Mutating a nanobody against HPr

The target is the phosphocarrier protein HPr from Nonomuraea cavernae.

Target sequence: MWGMSCSDGIKSGFRHGSGWSGPAHEEDRMPERKVTVVAEVGLHARPAATFVRAATKAPMDVTVAKVPGGDPINAKSILQILALDVRQDETIVIKAEGKGADEVLDELAKIAGSP

Starting nanobody, numbered sequentially along the chain: QVQLQESGGGLVQAGGSLRLSCAASGRTDGIYVMAWFRQTPGKEREFVAAIDLDSGEALYADSVKGRLTISRGNAKNTVSLQMNVLKPDDTAVYYCAAVRRTPSSMNIYWGQGTQVTVSS

Predicted starting complex, target first:
Amino acid sequence: MWGMSCSDGIKSGFRHGSGWSGPAHEEDRMPERKVTVVAEVGLHARPAATFVRAATKAPMDVTVAKVPGGDPINAKSILQILALDVRQDETIVIKAEGKGADEVLDELAKIAGSP
Amino acid sequence: QVQLQESGGGLVQAGGSLRLSCAASGRTDGIYVMAWFRQTPGKEREFVAAIDLDSGEALYADSVKGRLTISRGNAKNTVSLQMNVLKPDDTAVYYCAAVRRTPSSMNIYWGQGTQVTVSS
């Protein structure tokens, strides 16, 4: 016979006891931006050069991947950006972390999403 | 201004080979990456291969790995694309690109293209 005061399966309880996990720290803080490339030329030619130049000024590592399922590449490398071959209407995810990452990501997303 | 001159295109049977070349002239100081793209009518230009001219590191589109090889040429700011085991799907205009970097700018320059036609 089960008493509702036990918290063994269904329960109950406000007795999660003091077992708390501490806050999930650094592992959960990877800011990102998803951007659909709308320019007819894709992320080639002038948009690619503009993007890489802006990424190179960033003080932290920055990665780009195609969505879905693409492997991340170094956003500061024009070689890797060209090889990623982002075309019109494809979506990319840009990732960075650390102080100033949100500002870097906002700028890069604006460049990549410009017509 | 950078100018790019492609050569080596033509007609070849499926399974055959071609070698494309590209030379940059003009304001070539600061060129550090060169690449090949291709385009068929009605489609977007697509990446084929790129090479870092200082290190020789090369990257390839998956559709061409093992068949096409980008190499630095003997002359400064030149590259070639060795194309083996060609397929009808490789038929396209092939464009050379060069990336020039200075302390204040980065620009990509394009050639006029060379036609490659692979017949069955």
């Amino acid at each position: 016979m089960w008493g509702m005061s036990c918290s063994d399966g269904i329960k109950s309880g406000f007795r999660h006891g003091s077992g708390w996990s501490g806050p999930a720290h650094e592992e959960d803080r990877m800011p990102e931006r998803k951007v659909t490339v709308v320019a007819e030329v894709g992320l080639h030619a002038r948009p690619a050069a503009t993007f890489v130049r802006a990424a190179t000024k960033a003080p932290m590592d920055v990665t780009v991947a195609k969505v879905p399922g693409g492997d991340p590449i170094n956003a500061k490398s024009i070689l890797q950006i060209l090889a990623l071959d982002v075309r019109q209407d494809e979506t990319i995810v840009i990732k960075a972390e650390g102080k100033g990452a949100d500002e870097v990501l906002d700028e890069l997303a604006k460049i990549a999403g410009s017509p | 201004q950078v100018q790019l001159q492609e050569s080596g295109g033509g007609l070849v049977q499926a399974g055959g080979s071609l070698r494309l070349s590209c030379a940059a002239s003009g304001r070539t100081d600061g060129i550090y990456v060169m690449a090949w793209f291709r385009q068929t009518p009605g489609k977007e230009r697509e990446f084929v291969a790129a090479i870092d001219l200082d290190s020789g590191e090369a990257l390839y589109a998956d559709s061409v790995k093992g068949r096409l090889t980008i190499s630095r040429g003997n002359a400064k700011n030149t590259v070639s694309l060795q194309m083996n085991v060609l397929k009808p799907d490789d038929t396209a205009v092939y464009y050379c690109a060069a990336v020039r970097r200075t302390p204040s700018s980065m620009n990509i320059y394009w050639g006029q293209g060379t036609q490659v036609t692979v017949s069955s």

All structures and outcomes here are computed predictions, not experimental measurements.

Is A50L positive, negative or neutral for affinity? Strongly negative, the prediction says. The nanobody's A50, in CDR2, rests against L79 on a target helix, and with leucine there the complex cannot be placed reliably. The larger side chain probably lacks room, and the starting sequence remains the best design so far.

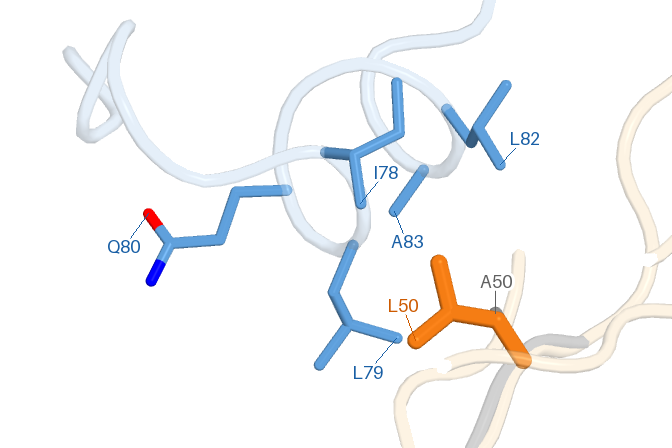
A50L laid onto the earlier pose near target I78, L79, Q80, L82 and A83, with the old side chain gray, the new one orange and target residues blue. Dashes in these pictures mark polar contacts in a single prediction; the text goes by what most predictions agree on, which may be fewer bonds.

With L59F and S105D, would the nanobody hold on more firmly? No, less firmly, as modelled. Its L59, in CDR2, lies against target L79, Q80 and A83, while S105, in CDR3, only grazes target R53. The variant's placement is uncertain. A rigid ring may fit poorly at 59, but either mutation could be responsible.

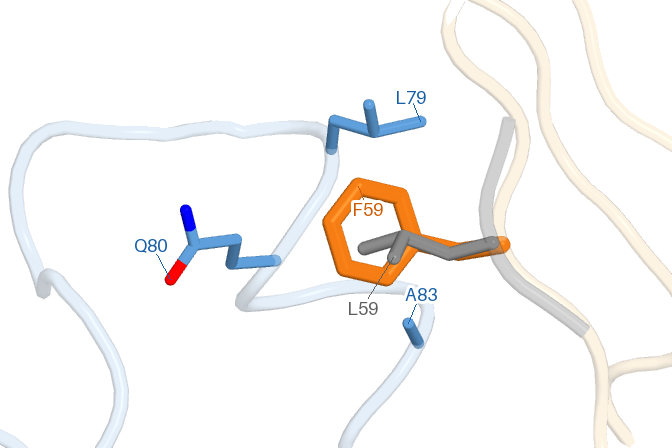
L59F with target L79, Q80 and A83.

Do L59I and S104P make a better, worse or equivalent binder? A much worse one, by prediction, with no dependable binding geometry. Isoleucine branches closer to the backbone than leucine, which could spoil the fit against target L79. Proline could distort CDR3, where S104 makes a backbone hydrogen bond with target R53. The two effects cannot be separated.

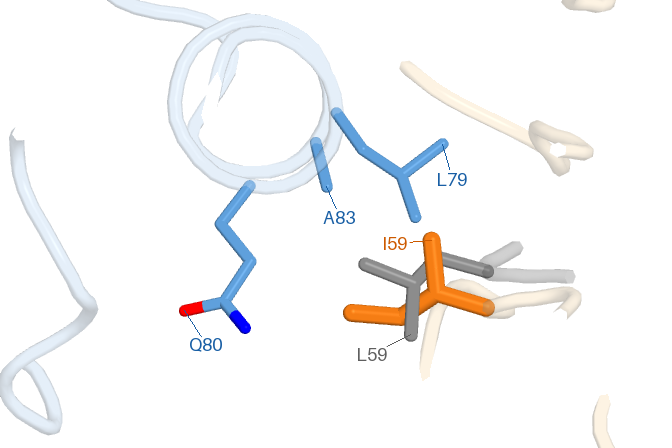
L59I with target L79, Q80 and A83.

How does A50I rate for affinity? Negative, in the prediction. As with leucine, alanine's contact with target L79 gives way to an uncertain complex. Both replacements are hydrophobic, so size looks like the problem.

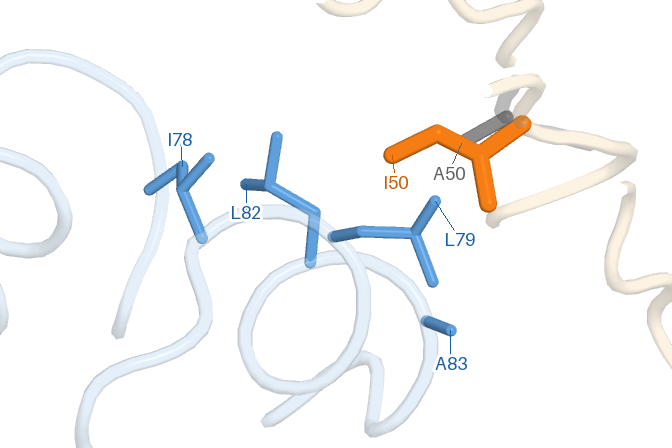
A50I with target I78, L79, L82 and A83.

Would S105T and M106Q tighten the grip? No, the computed grip is weaker. The nanobody's M106, in CDR3, sits against A49 and V52 on a target helix, and the variant has no clear pose. A polar amide may suit that nonpolar patch poorly, though S105T could contribute.

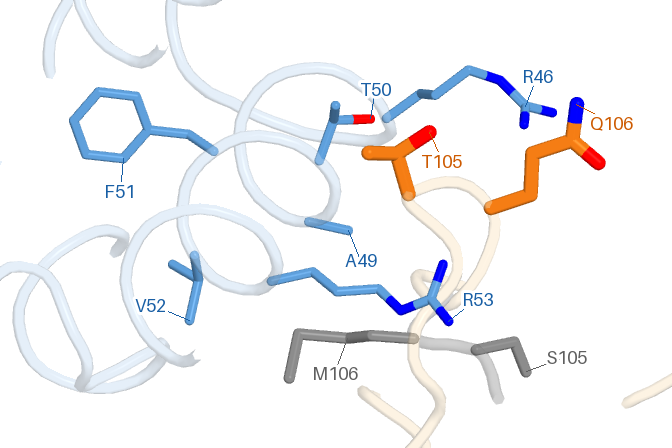
M106Q and S105T laid onto the earlier pose near target A49, V52 and R53.

Is S105Q alone better, worse or equivalent? Equivalent, as predicted. Glutamine brushes target R53 just as serine does, suggesting that this position has room but contributes little. The starting sequence stays.

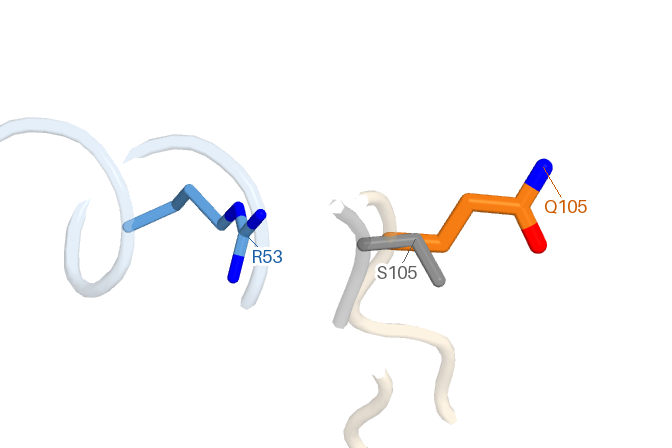
S105Q with target R53.

What do E57D and V99I do for affinity? The predicted effect is strongly negative. The nanobody's E57, in CDR2, leans on target L79, and V99, in CDR3, on target I78. The variant cannot be positioned with confidence. Aspartate might fall short, or isoleucine might crowd its neighbour.

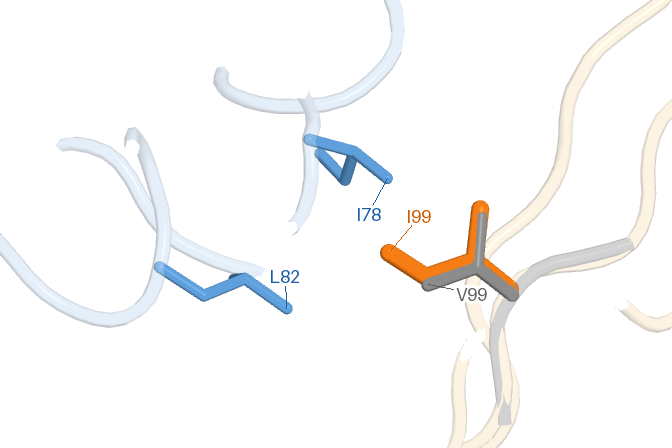
V99I laid onto the earlier pose near target I78 and L82.

Would D52S give a firmer hold? No, a looser one is predicted. This CDR2 residue only skims target L79, whether aspartate or serine, so the contacts don't explain the loss.

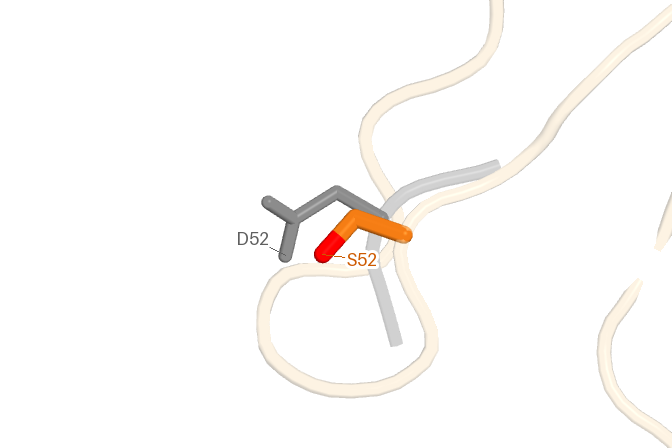
D52S, with no target residue close enough to be drawn.

Is the nanobody better or worse with V33D and L59H? Much worse, as computed. Its V33, in CDR1, touches target I78, and L59 covers neighbouring L79. With both mutated, no trustworthy complex emerges. Putting a charge and a polar ring against these hydrophobic residues is plausibly costly, though neither mutation is tested alone.

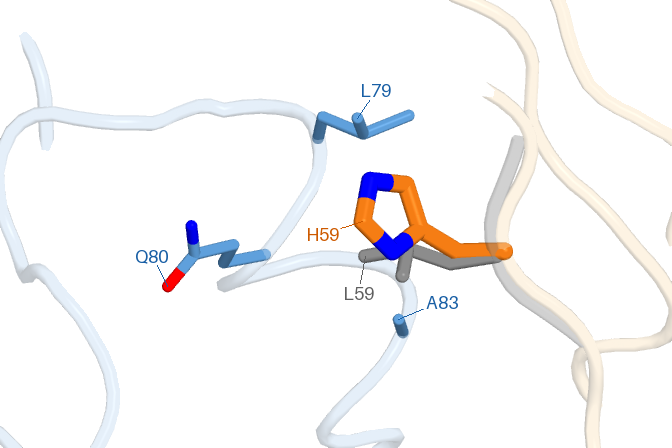
L59H laid onto the earlier pose near target L79, Q80 and A83.

Where does A50R leave affinity? Far lower, the prediction says, and the pose is again unreliable. A long, charged arginine replaces the methyl group beside target L79. Taken with leucine and isoleucine, this suggests a space that suits only a small residue.

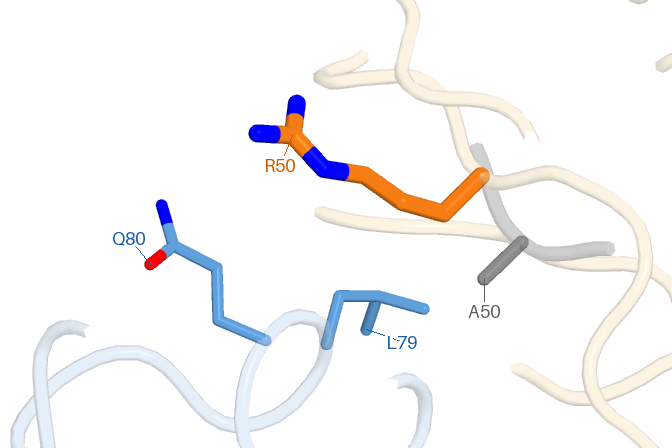
A50R with target L79 and Q80.

Would the nanobody bind more firmly with I108T? No, less firmly, as modelled. Its I108, in CDR3, rests on target A45 and A49, and the threonine variant has no settled placement. A smaller, more polar side chain probably covers these alanines less well.

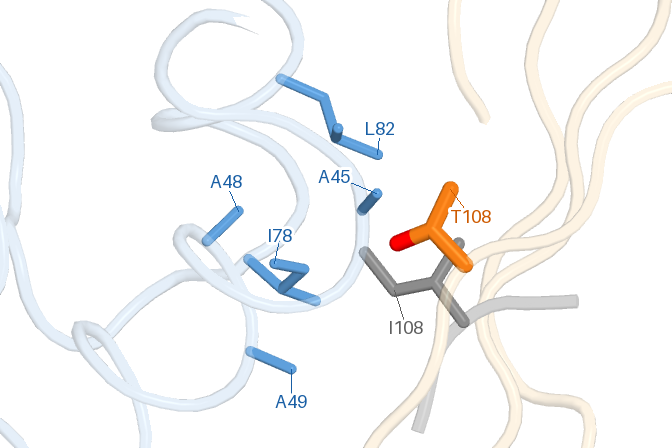
I108T with target A45, A48, A49, I78 and L82.

Does S104Q improve the binder, worsen it or leave it as it is? The predicted binder is about equivalent. The backbone hydrogen bond with target R53 survives, and the longer neutral side chain adds no evident contact. The starting sequence is still the best design so far.

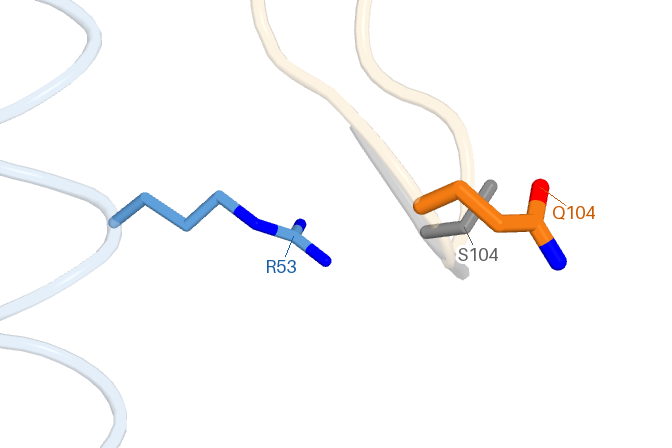
S104Q with target R53.

Are V99I and S104T positive or negative for affinity? Negative, by prediction. The pose is too uncertain to show what becomes of the contact with target I78 or the hydrogen bond with R53. V99I has now appeared in two losing pairs, which makes it suspect without isolating it.

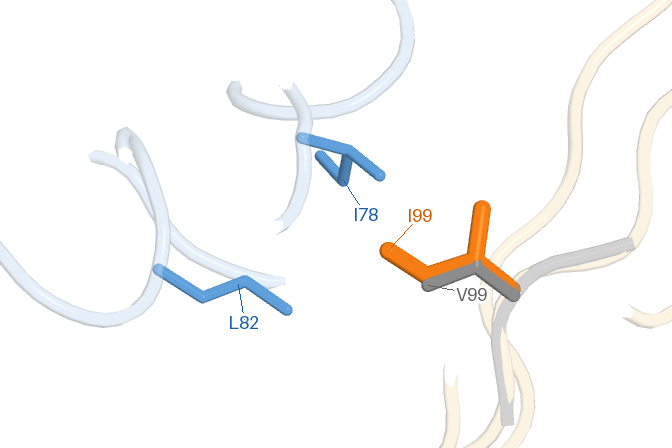
V99I laid onto the earlier pose near target I78 and L82.

Would S104D strengthen the hold? Yes, the predicted hold is much firmer. Aspartate keeps serine's backbone hydrogen bond with target R53, so no new contact accounts for the gain. Since neutral glutamine makes little difference here, attraction between the negative charge and the arginine is a reasonable inference. S104D is carried forward as the best design so far.

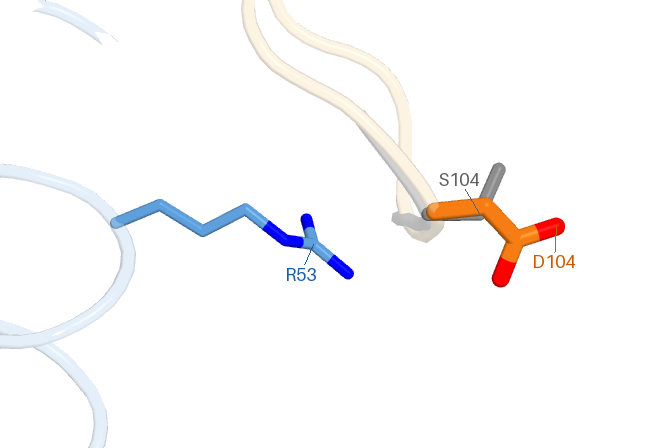
S104D with target R53.

Does adding L59M and S105E make a better, worse or equivalent binder? A better one, as computed. Methionine keeps leucine's contacts with target L79, Q80 and A83, while glutamate still only grazes R53. The nanobody's M106 now also reaches target R53 and I78. A flexible chain at 59 or more negative charge near R53 could help, but neither can take the credit alone. Both mutations join S104D in the best design so far.

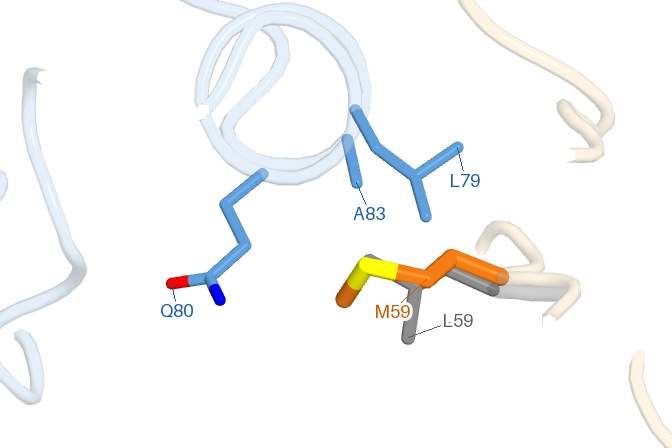
L59M with target L79, Q80 and A83.

On this design, how does D52T rate for affinity? Strongly negative, in the prediction. Aspartate hardly touches target L79, yet with threonine the complex cannot be modelled reliably. Serine also loses here, so aspartate may help shape CDR2, though the contacts don't show why. D52 stays.

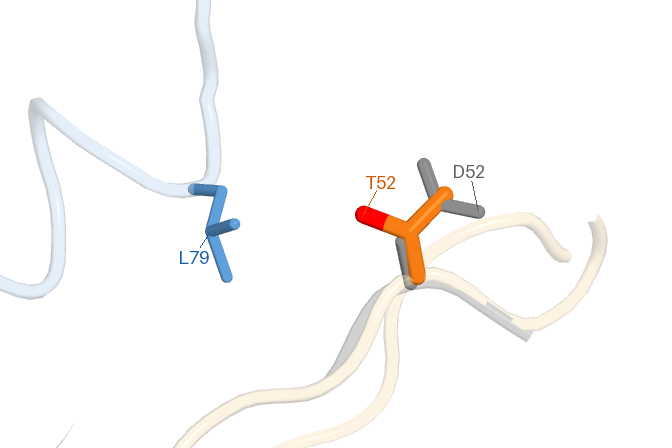
D52T with target L79.

Would I108W make the nanobody hold on more firmly? Yes, more firmly, as modelled. Tryptophan keeps the contact with target A45 and trades A49 for L82. In the nanobody's framework, F37 loses its contact with L82, and F47 loses both its packing and its backbone hydrogen bond with target D85. The broad ring apparently outweighs these losses, consistent with the poor showing of small, polar threonine. I108W is kept.

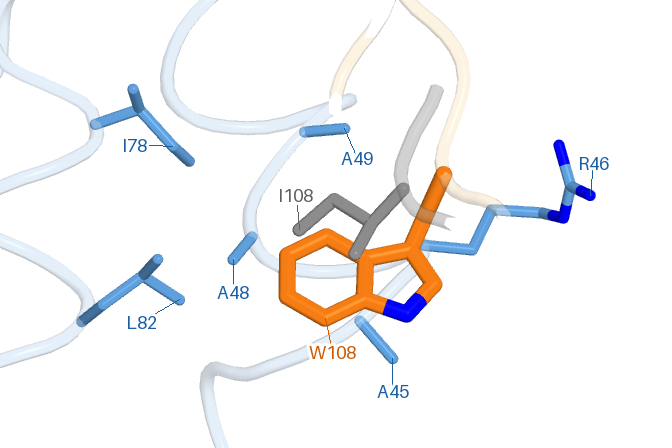
I108W with target A45, R46, A48, A49, I78 and L82.

The best design overall carries L59M, S104D, S105E and I108W. It is predicted to bind far better than the start, with a confidently modelled interface.

Final sequence: QVQLQESGGGLVQAGGSLRLSCAASGRTDGIYVMAWFRQTPGKEREFVAAIDLDSGEAMYADSVKGRLTISRGNAKNTVSLQMNVLKPDDTAVYYCAAVRRTPDEMNWYWGQGTQVTVSS

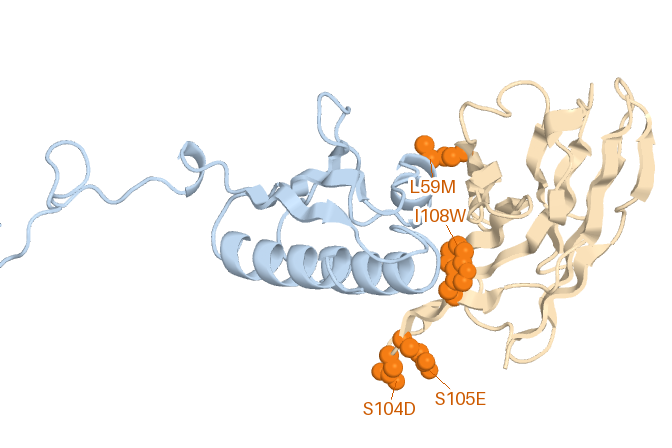
The final complex, with the target pale blue, the nanobody pale orange and the side chains that differ from the start as orange spheres.

The predictions favor a binder that covers the target's helical patch of I78, L79, L82 and A83 with well-fitted, mostly hydrophobic side chains. In this nanobody, Y32 and V33 meet I78, F47 meets L82 and A83, and E57 and M59 lie against L79. M106 spans target A49, V52, R53 and I78, while position 108 does best with a large aromatic reaching A45 and L82. The framework adds F37 against target H44 and W110 against A45.

They also favor acidic residues near the target's arginines. Aspartate at 104, beside R53, is the clearest single gain, and the nanobody's E46 keeps its salt bridge with R87. Position 105 accepts glutamine or glutamate.

The changes to avoid, going by these predictions, are a bulky residue at nanobody position 50, a small polar one at 108, and replacing D52 with serine or threonine. Polar substitutions at 33, 59 or 106, phenylalanine or isoleucine at 59, and isoleucine at 99 also look unfavorable, though that evidence comes only from paired mutations.